Residue replacements in a minibinder against a Gemella cadmium efflux accessory protein

The target is a cadmium efflux system accessory family protein from Gemella, possibly a single domain of it. The binding site is a largely helical surface with adjoining strands and loops. The binder is an 87-residue minibinder that approaches it mainly through helix 2 and strand 4. All structures here are computed, so every effect on binding is a prediction rather than a measurement.

Target sequence: MNLEERDKVYNFLNLIADKRRIDIIYLIMKKRLCVQDIAEIINETVANTSYHLQQLKKGNIVKVEKEGKEVFYSLSDKHVYEILENVLEHISHK

Starting binder: SEDDERFVSKLRELMAKGLKETKVTWRGVDITITLENGRLSFTNMDKLASMVDFDDIVELITDVINEFGFEANGDAKDGVAWFDLYQ

Predicted structure:
């Protein structure tokens, strides 16, 4: 792994190292949701949820789809979901 | 749009120069932007959000916040949206 790749990995890990962003990722991996529904489910304000969705969007972790007045968020691919599943398996405390 | 660019320009100017307050009009909505004690606040967001997708407004705000090296925690009440800045 060269320095550029190390820095990209570092930036990616920092991007997902937030409780709200982790909760959002797990929620929308199941199906796409609008910001209001996400906010309600994770018990956060719409403003803060929207902020975190924009951070995830800038990191290409989520994508947005607009259907009329409705705006939906989903995962861009399955890699982040698979990474988090592996983390949960590693830290398993069942 | 021209309104988007004017809004971003005013917000960027406020943060770059350390101004406490600036004003901008977006689609006829008069917005006061304040930055005090690490809190960035925007008035009349309920009125603006009825005409512009709130997520698009937050995207523009987020871009400028991140340009200056900050992250934020956001909330909104009574037509005011605010972002508590941190690094």

Replacements always refer to the binder. Each mutant is built on the running best, initially the starting design, and compared with it.

Mutant 1 combines V58I, A72G and N73D. V58 in helix 2 rests against target S50 and Y51. In strand 4, A72 lies against target Y51 and hydrogen-bonds to it through the backbone, while N73 hydrogen-bonds to target R20. This variant is predicted to be a much weaker binder than the running best and is dropped. No reliable binding mode emerges. Glycine may loosen the strand beside Y51, although the replacements cannot be separated.

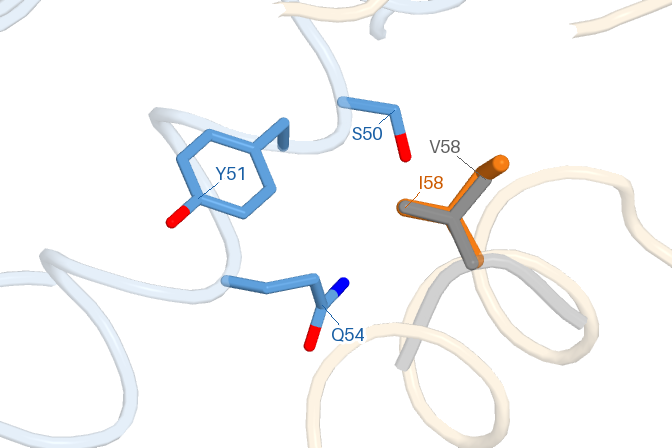
V58I beside target S50, Y51 and Q54, with the old side chain gray, the new one orange and target residues blue. The close-ups each come from a single predicted structure, whose polar contacts are dashed; the discussion ignores those that don't recur across predictions.

Mutant 2 carries E71S, D75L and A76W in strand 4. E71 forms a salt bridge with target R21, D75 contacts target T45, and A76 grazes target A47. The model suggests that these leave affinity far lower than before, and they are discarded. The binder's placement becomes uncertain, perhaps because the larger hydrophobic side chains fit poorly here.

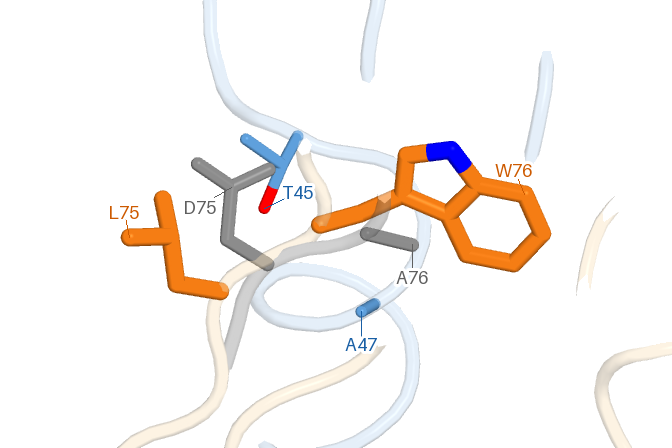
D75L and A76W near target T45 and A47.

Mutant 3 pairs G74A with A76Q. The G74 backbone hydrogen-bonds to target T45 and N48, and A76 only brushes target A47. Once both are made, the predicted interaction is strengthened, and this becomes the running best. A74 keeps the backbone bonds and adds contact with target A47 and N48, while Q76 lies along A47 and hydrogen-bonds to its backbone. Either or both may help by filling unused space.

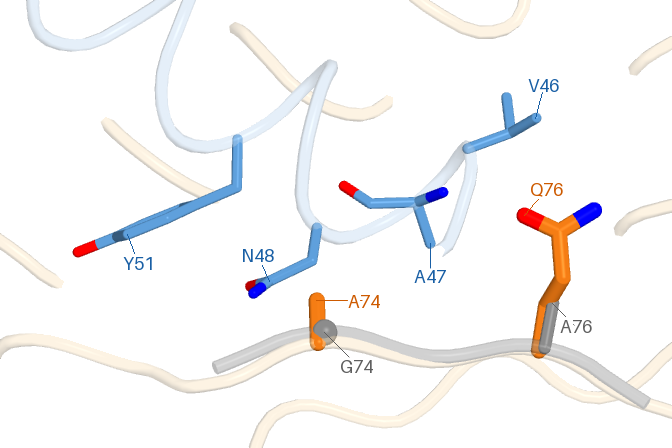
G74A and A76Q with target V46, A47, N48 and Y51.

Mutant 4 has A72M and D75S, at positions that contact target Y51 and T45, respectively. When they are introduced, the modeled complex is much weaker, so neither is kept. No dependable arrangement is found. Methionine may be too long for the space beside Y51, but the loss of D75 could also matter.

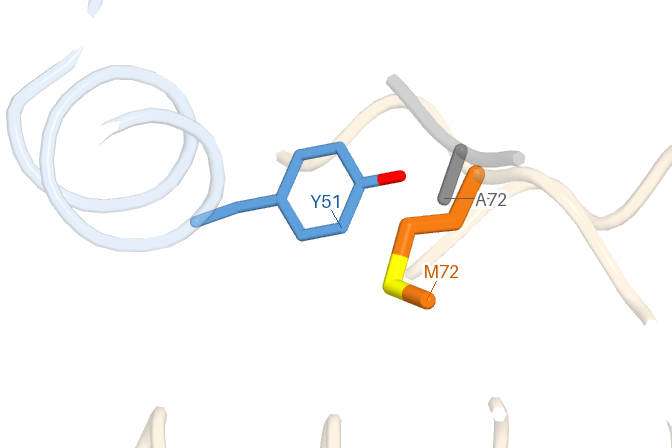
A72M next to target Y51.

Mutant 5 combines E71N, N73D and V80I. E71 pairs with target R21 and hydrogen-bonds to target Y51, N73 hydrogen-bonds to target R20, and V80 in strand 5 has no consistent target contact. This variant is predicted to be a stronger binder and becomes the running best. D73 now forms a salt bridge with R20, N71 only skims Y51, and I80 stays outside the interface. The new charge pair may contribute, but its effect is not isolated.

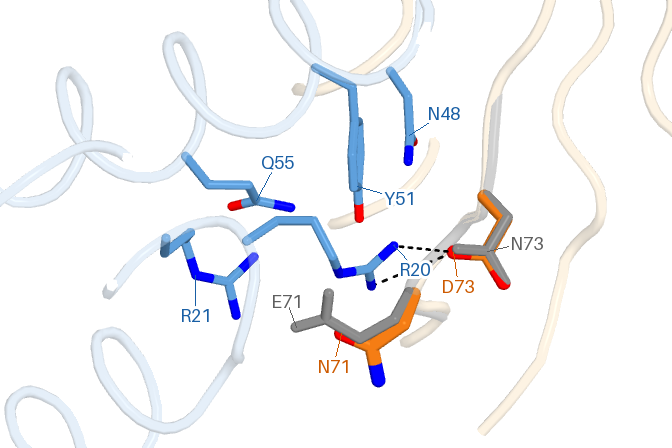
E71N and N73D with target R20, R21, N48, Y51 and Q55.

Mutant 6 carries E59R, F70M and F83N. E59 in helix 2 contacts target Q54 and forms a salt bridge with target K57. F70 in a loop grazes target Y51, and F83 in strand 5 sits against it. The model suggests that affinity falls far below its previous level, and the mutant is dropped. The complex cannot be modeled reliably. Arginine could repel K57, and removing the aromatic rings could destabilize the binder.

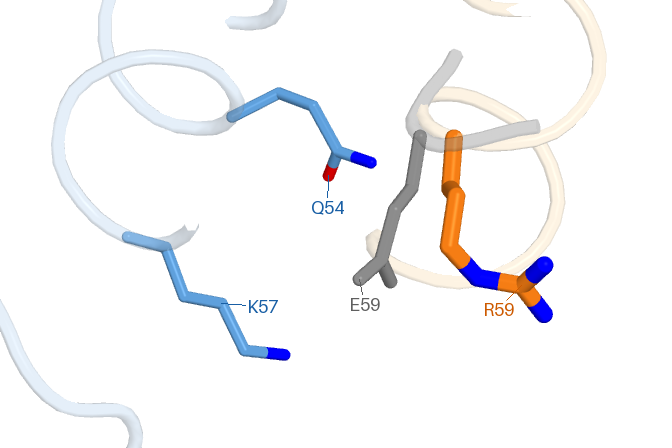
E59R near target Q54 and K57.

Mutant 7 is V52A alone, at a helix 2 position with no lasting target contact. Once it is made, the predicted interaction is greatly strengthened, giving a new running best. A52 meets target K69 and forms a backbone-to-backbone hydrogen bond with it. Binder S50 also reaches K69, and binder M51 gains target V35 and Q36, while A74 and D75 loosen their hold on target T45. The smaller side chain probably lets the start of the helix settle against the K69 loop.

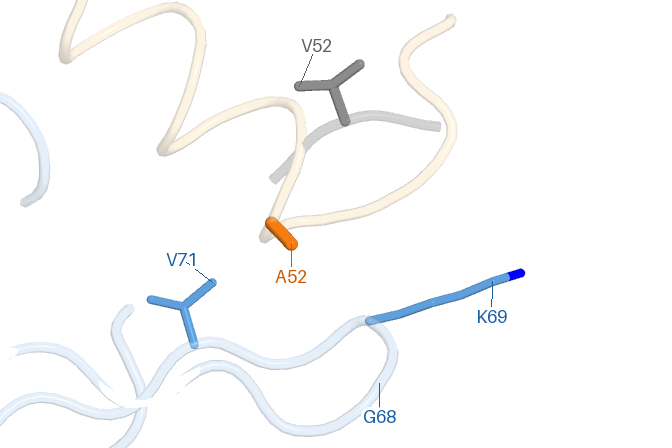
V52A with target G68, K69 and V71, the old binder superimposed on the new pose.

Mutant 8 pairs S50A with A74E. Binder S50, in a loop, touches target K69, and A74 fits against target A47 and N48. When both are introduced, the complex is predicted to be much weaker, and they are rejected. The binder has no well-defined position. Glutamate may be too large for position 74 and costly to bury there.

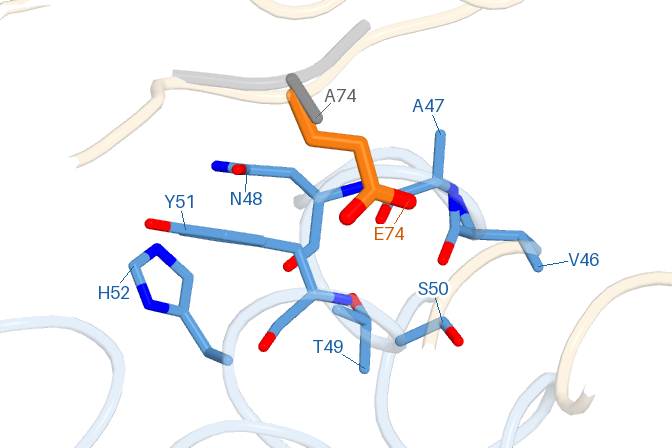
A74E overlaid on the earlier design's pose, with target V46, A47, N48, T49, S50, Y51 and H52.

Mutant 9 combines V58P, E59Y and A74P. V58 contacts target S50 and Y51, E59 pairs with target K57, and the A74 backbone bonds to target N48. This variant is expected to bind far more weakly than the running best and is discarded. No credible pose results. Proline lacks a backbone amide hydrogen and probably disrupts both helix and strand, while tyrosine cannot form the salt bridge.

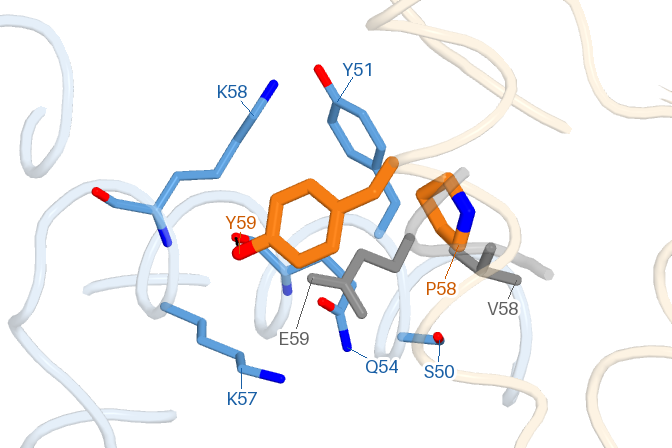
E59Y and V58P with target S50, Y51, Q54, K57 and K58.

Mutant 10 carries S50Q, M51H and F54L. Binder S50 touches target K69, M51 covers target V35, Q36 and V46, and F54 covers target V46 and A47. The model suggests that affinity is lower than before, so the running best stands. Q50 retains K69, and H51 trades V35 and V46 for a hydrogen bond to target E70. L54 no longer reaches A47, and neither does binder A74. Poorer coverage of A47 is one possible cause.

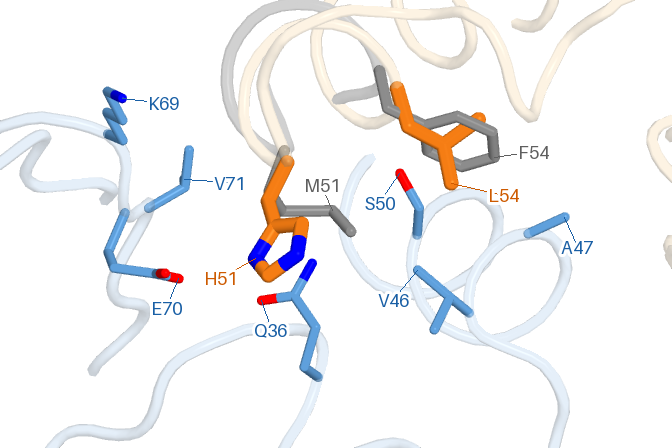
M51H and F54L with target Q36, V46, A47, S50, K69, E70 and V71.

Mutant 11 is M51E, replacing the methionine that contacts target V35, Q36 and V46. Once it is made, the predicted interaction is about as strong as in the running best, which is retained. E51 keeps only Q36 and lies near the like-charged target E70. These contacts do not explain the tolerance, which suggests that losing methionine alone does not account for mutant 10.

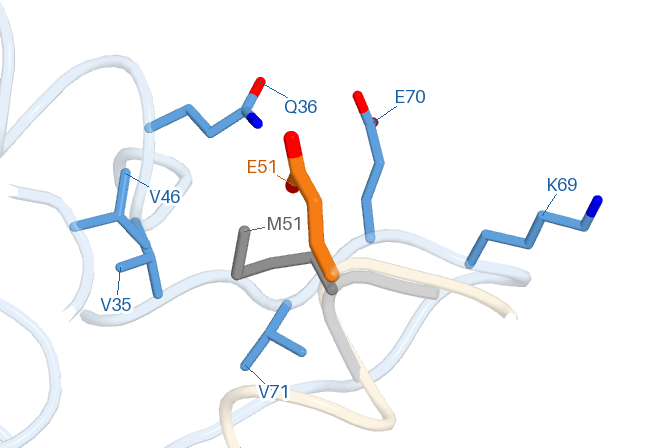
M51E with target V35, Q36, V46, K69, E70 and V71.

Mutant 12 combines D55V, V58I and N71E. D55 in helix 2 hydrogen-bonds to target S50, Q54 and Y73 and lies against target V71 and Y73. V58 contacts target S50 and Y51, and N71 grazes Y51. When these are introduced, the modeled complex is essentially no different in strength, and they are not adopted. V55 keeps the backbone bond to Q54 and the V71 contact, I58 keeps valine's partners, and E71 brushes target R21 and Y51. The side-chain hydrogen bonds of D55 may add little once the cost of shedding water is paid.

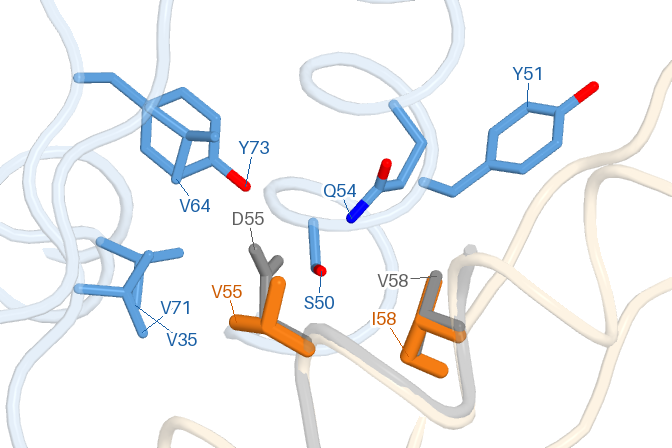
D55V and V58I with target V35, S50, Y51, Q54, V64, V71 and Y73.

Mutant 13 repeats D55V and V58I at the same helix contacts and adds W26Y in strand 1, which makes no regular target contact. This variant is predicted to bind about as well as the running best and is not carried forward. V55 and I58 behave as in mutant 12, and Y26 remains off the interface. The repeated tolerance of I58, together with mutant 5, points to A72G as the likeliest problem in mutant 1.

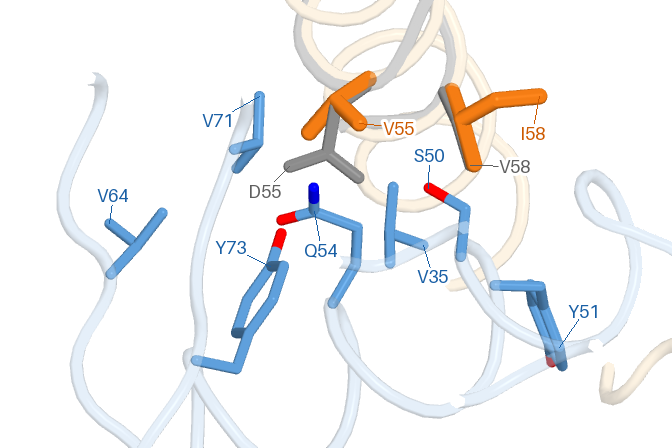
D55V and V58I, in the mutant bearing W26Y, with target V35, S50, Y51, Q54, V64, V71 and Y73.

Mutant 14 pairs D73T with D75Y. D73 forms the salt bridge with target R20, and D75 lightly touches target T45 and A47. The model suggests that affinity is far lower than before, and both are dropped. T73 loses R20 and only grazes target N48, while Y75 gains no real contact. The contacts alone cannot say which replacement is responsible.

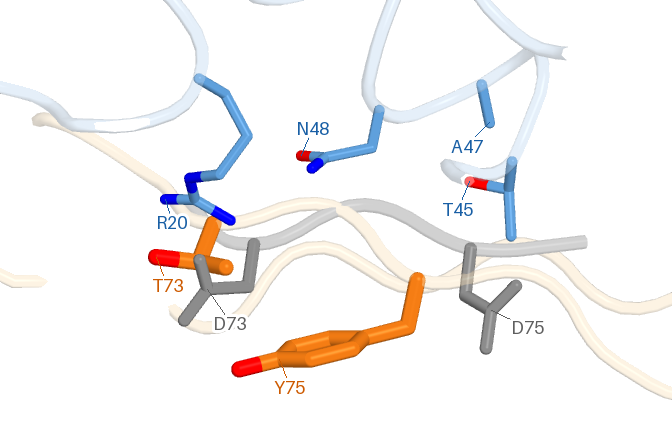
D73T and D75Y with target R20, T45, A47 and N48.

Mutant 15 has T62W and A74L. T62 in helix 2 sits against target Y51, Q54 and Q55, and A74 against target A47 and N48. Once both are made, the predicted interaction is severely undermined, and the running best stays. No trustworthy complex is obtained. Both add bulk at close contacts, so crowding is a likely cause.

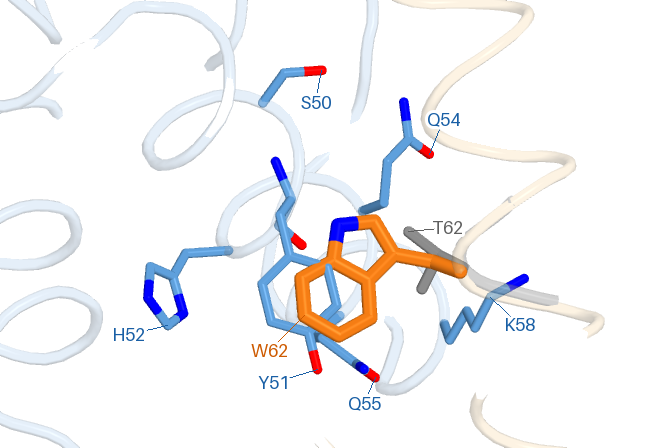
T62W superimposed on the earlier design's pose, with target S50, Y51, H52, Q54, Q55 and K58.

Mutant 16 combines D73T, Q76E and F83Y. D73 pairs with target R20, Q76 contacts target T45 and A47 and bonds to the A47 backbone, and F83 meets target Y51. When these are introduced, the complex is predicted to be about as tight, and they are not kept. T73 leaves the interface, E76 keeps its contacts without the hydrogen bond, and Y83 still meets Y51. Binder D55 gains a salt bridge with target K66, which may compensate. The R20 bridge thus appears dispensable, casting suspicion on D75Y in mutant 14.

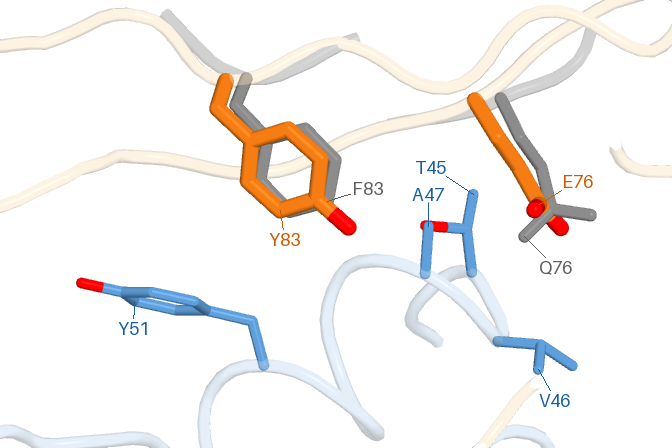
Q76E and F83Y with target T45, V46, A47 and Y51.

Mutant 17 pairs A72L with A74G. A72 contacts target Y51 and A74 contacts target A47 and N48, with backbone bonds to Y51 and N48, respectively. This variant is predicted to be a much weaker binder and is rejected. L72 still touches Y51 but loses the backbone bond, and G74 keeps only backbone bonds, to target T45 and N48. Binder F83 also loses Y51, and D73 loses target R20. Leucine may displace the strand while glycine leaves a gap.

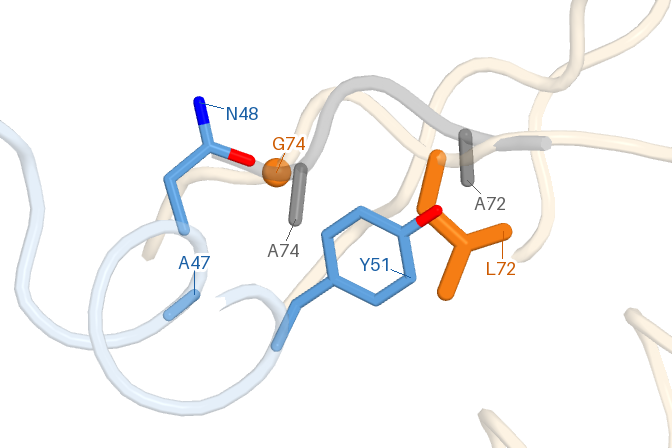
A74G and A72L with target A47, N48 and Y51.

The best design overall is mutant 7, which carries V52A, E71N, N73D, G74A, A76Q and V80I. It is predicted to bind far more strongly than the starting design, with a confidently modeled interface.

Final binder: SEDDERFVSKLRELMAKGLKETKVTWRGVDITITLENGRLSFTNMDKLASMADFDDIVELITDVINEFGFNADADQKDGIAWFDLYQ

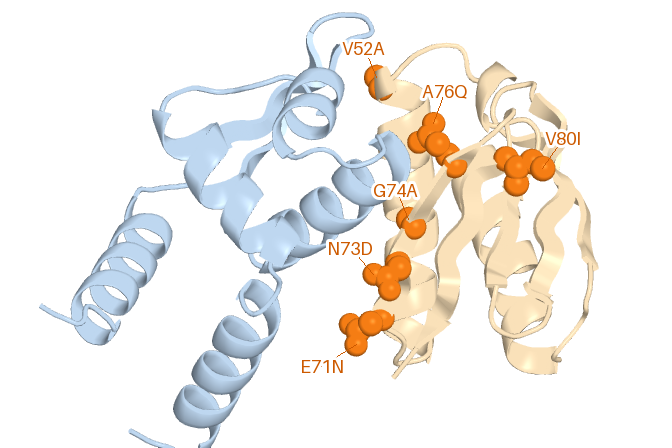
The final complex, with the target pale blue, the binder pale orange and side chains that differ from the start as orange spheres.

The predictions favor a binder that surrounds target Y51 with helix 2 and strand 4 and also reaches the target K69 loop. The clearest preference is for a small side chain, alanine, at binder position 52. Alanine also appears best at 72 and 74, where the strand runs close to target Y51, A47 and N48. The favored design has valine at 58, threonine at 62 and an aromatic ring at 83 against Y51, with F54 covering target V46 and A47 and Q76 lying along A47. Isoleucine at 58 and tyrosine at 83 appear tolerated. Binder D56, E59 and D63 complement target K66, K57 and K58, although none is tested alone. Positions 51, 55, 71 and 73 seem more permissive.

The predictions argue against glycine or bulky residues at 72 and 74, proline in the contacting helix or strand, tryptophan at 62 or 76, and positive charge at 59. They also favor keeping D75, since every mutant replacing it fares much worse despite its modest contacts. All of these cautions come from combined replacements, so each remains an inference.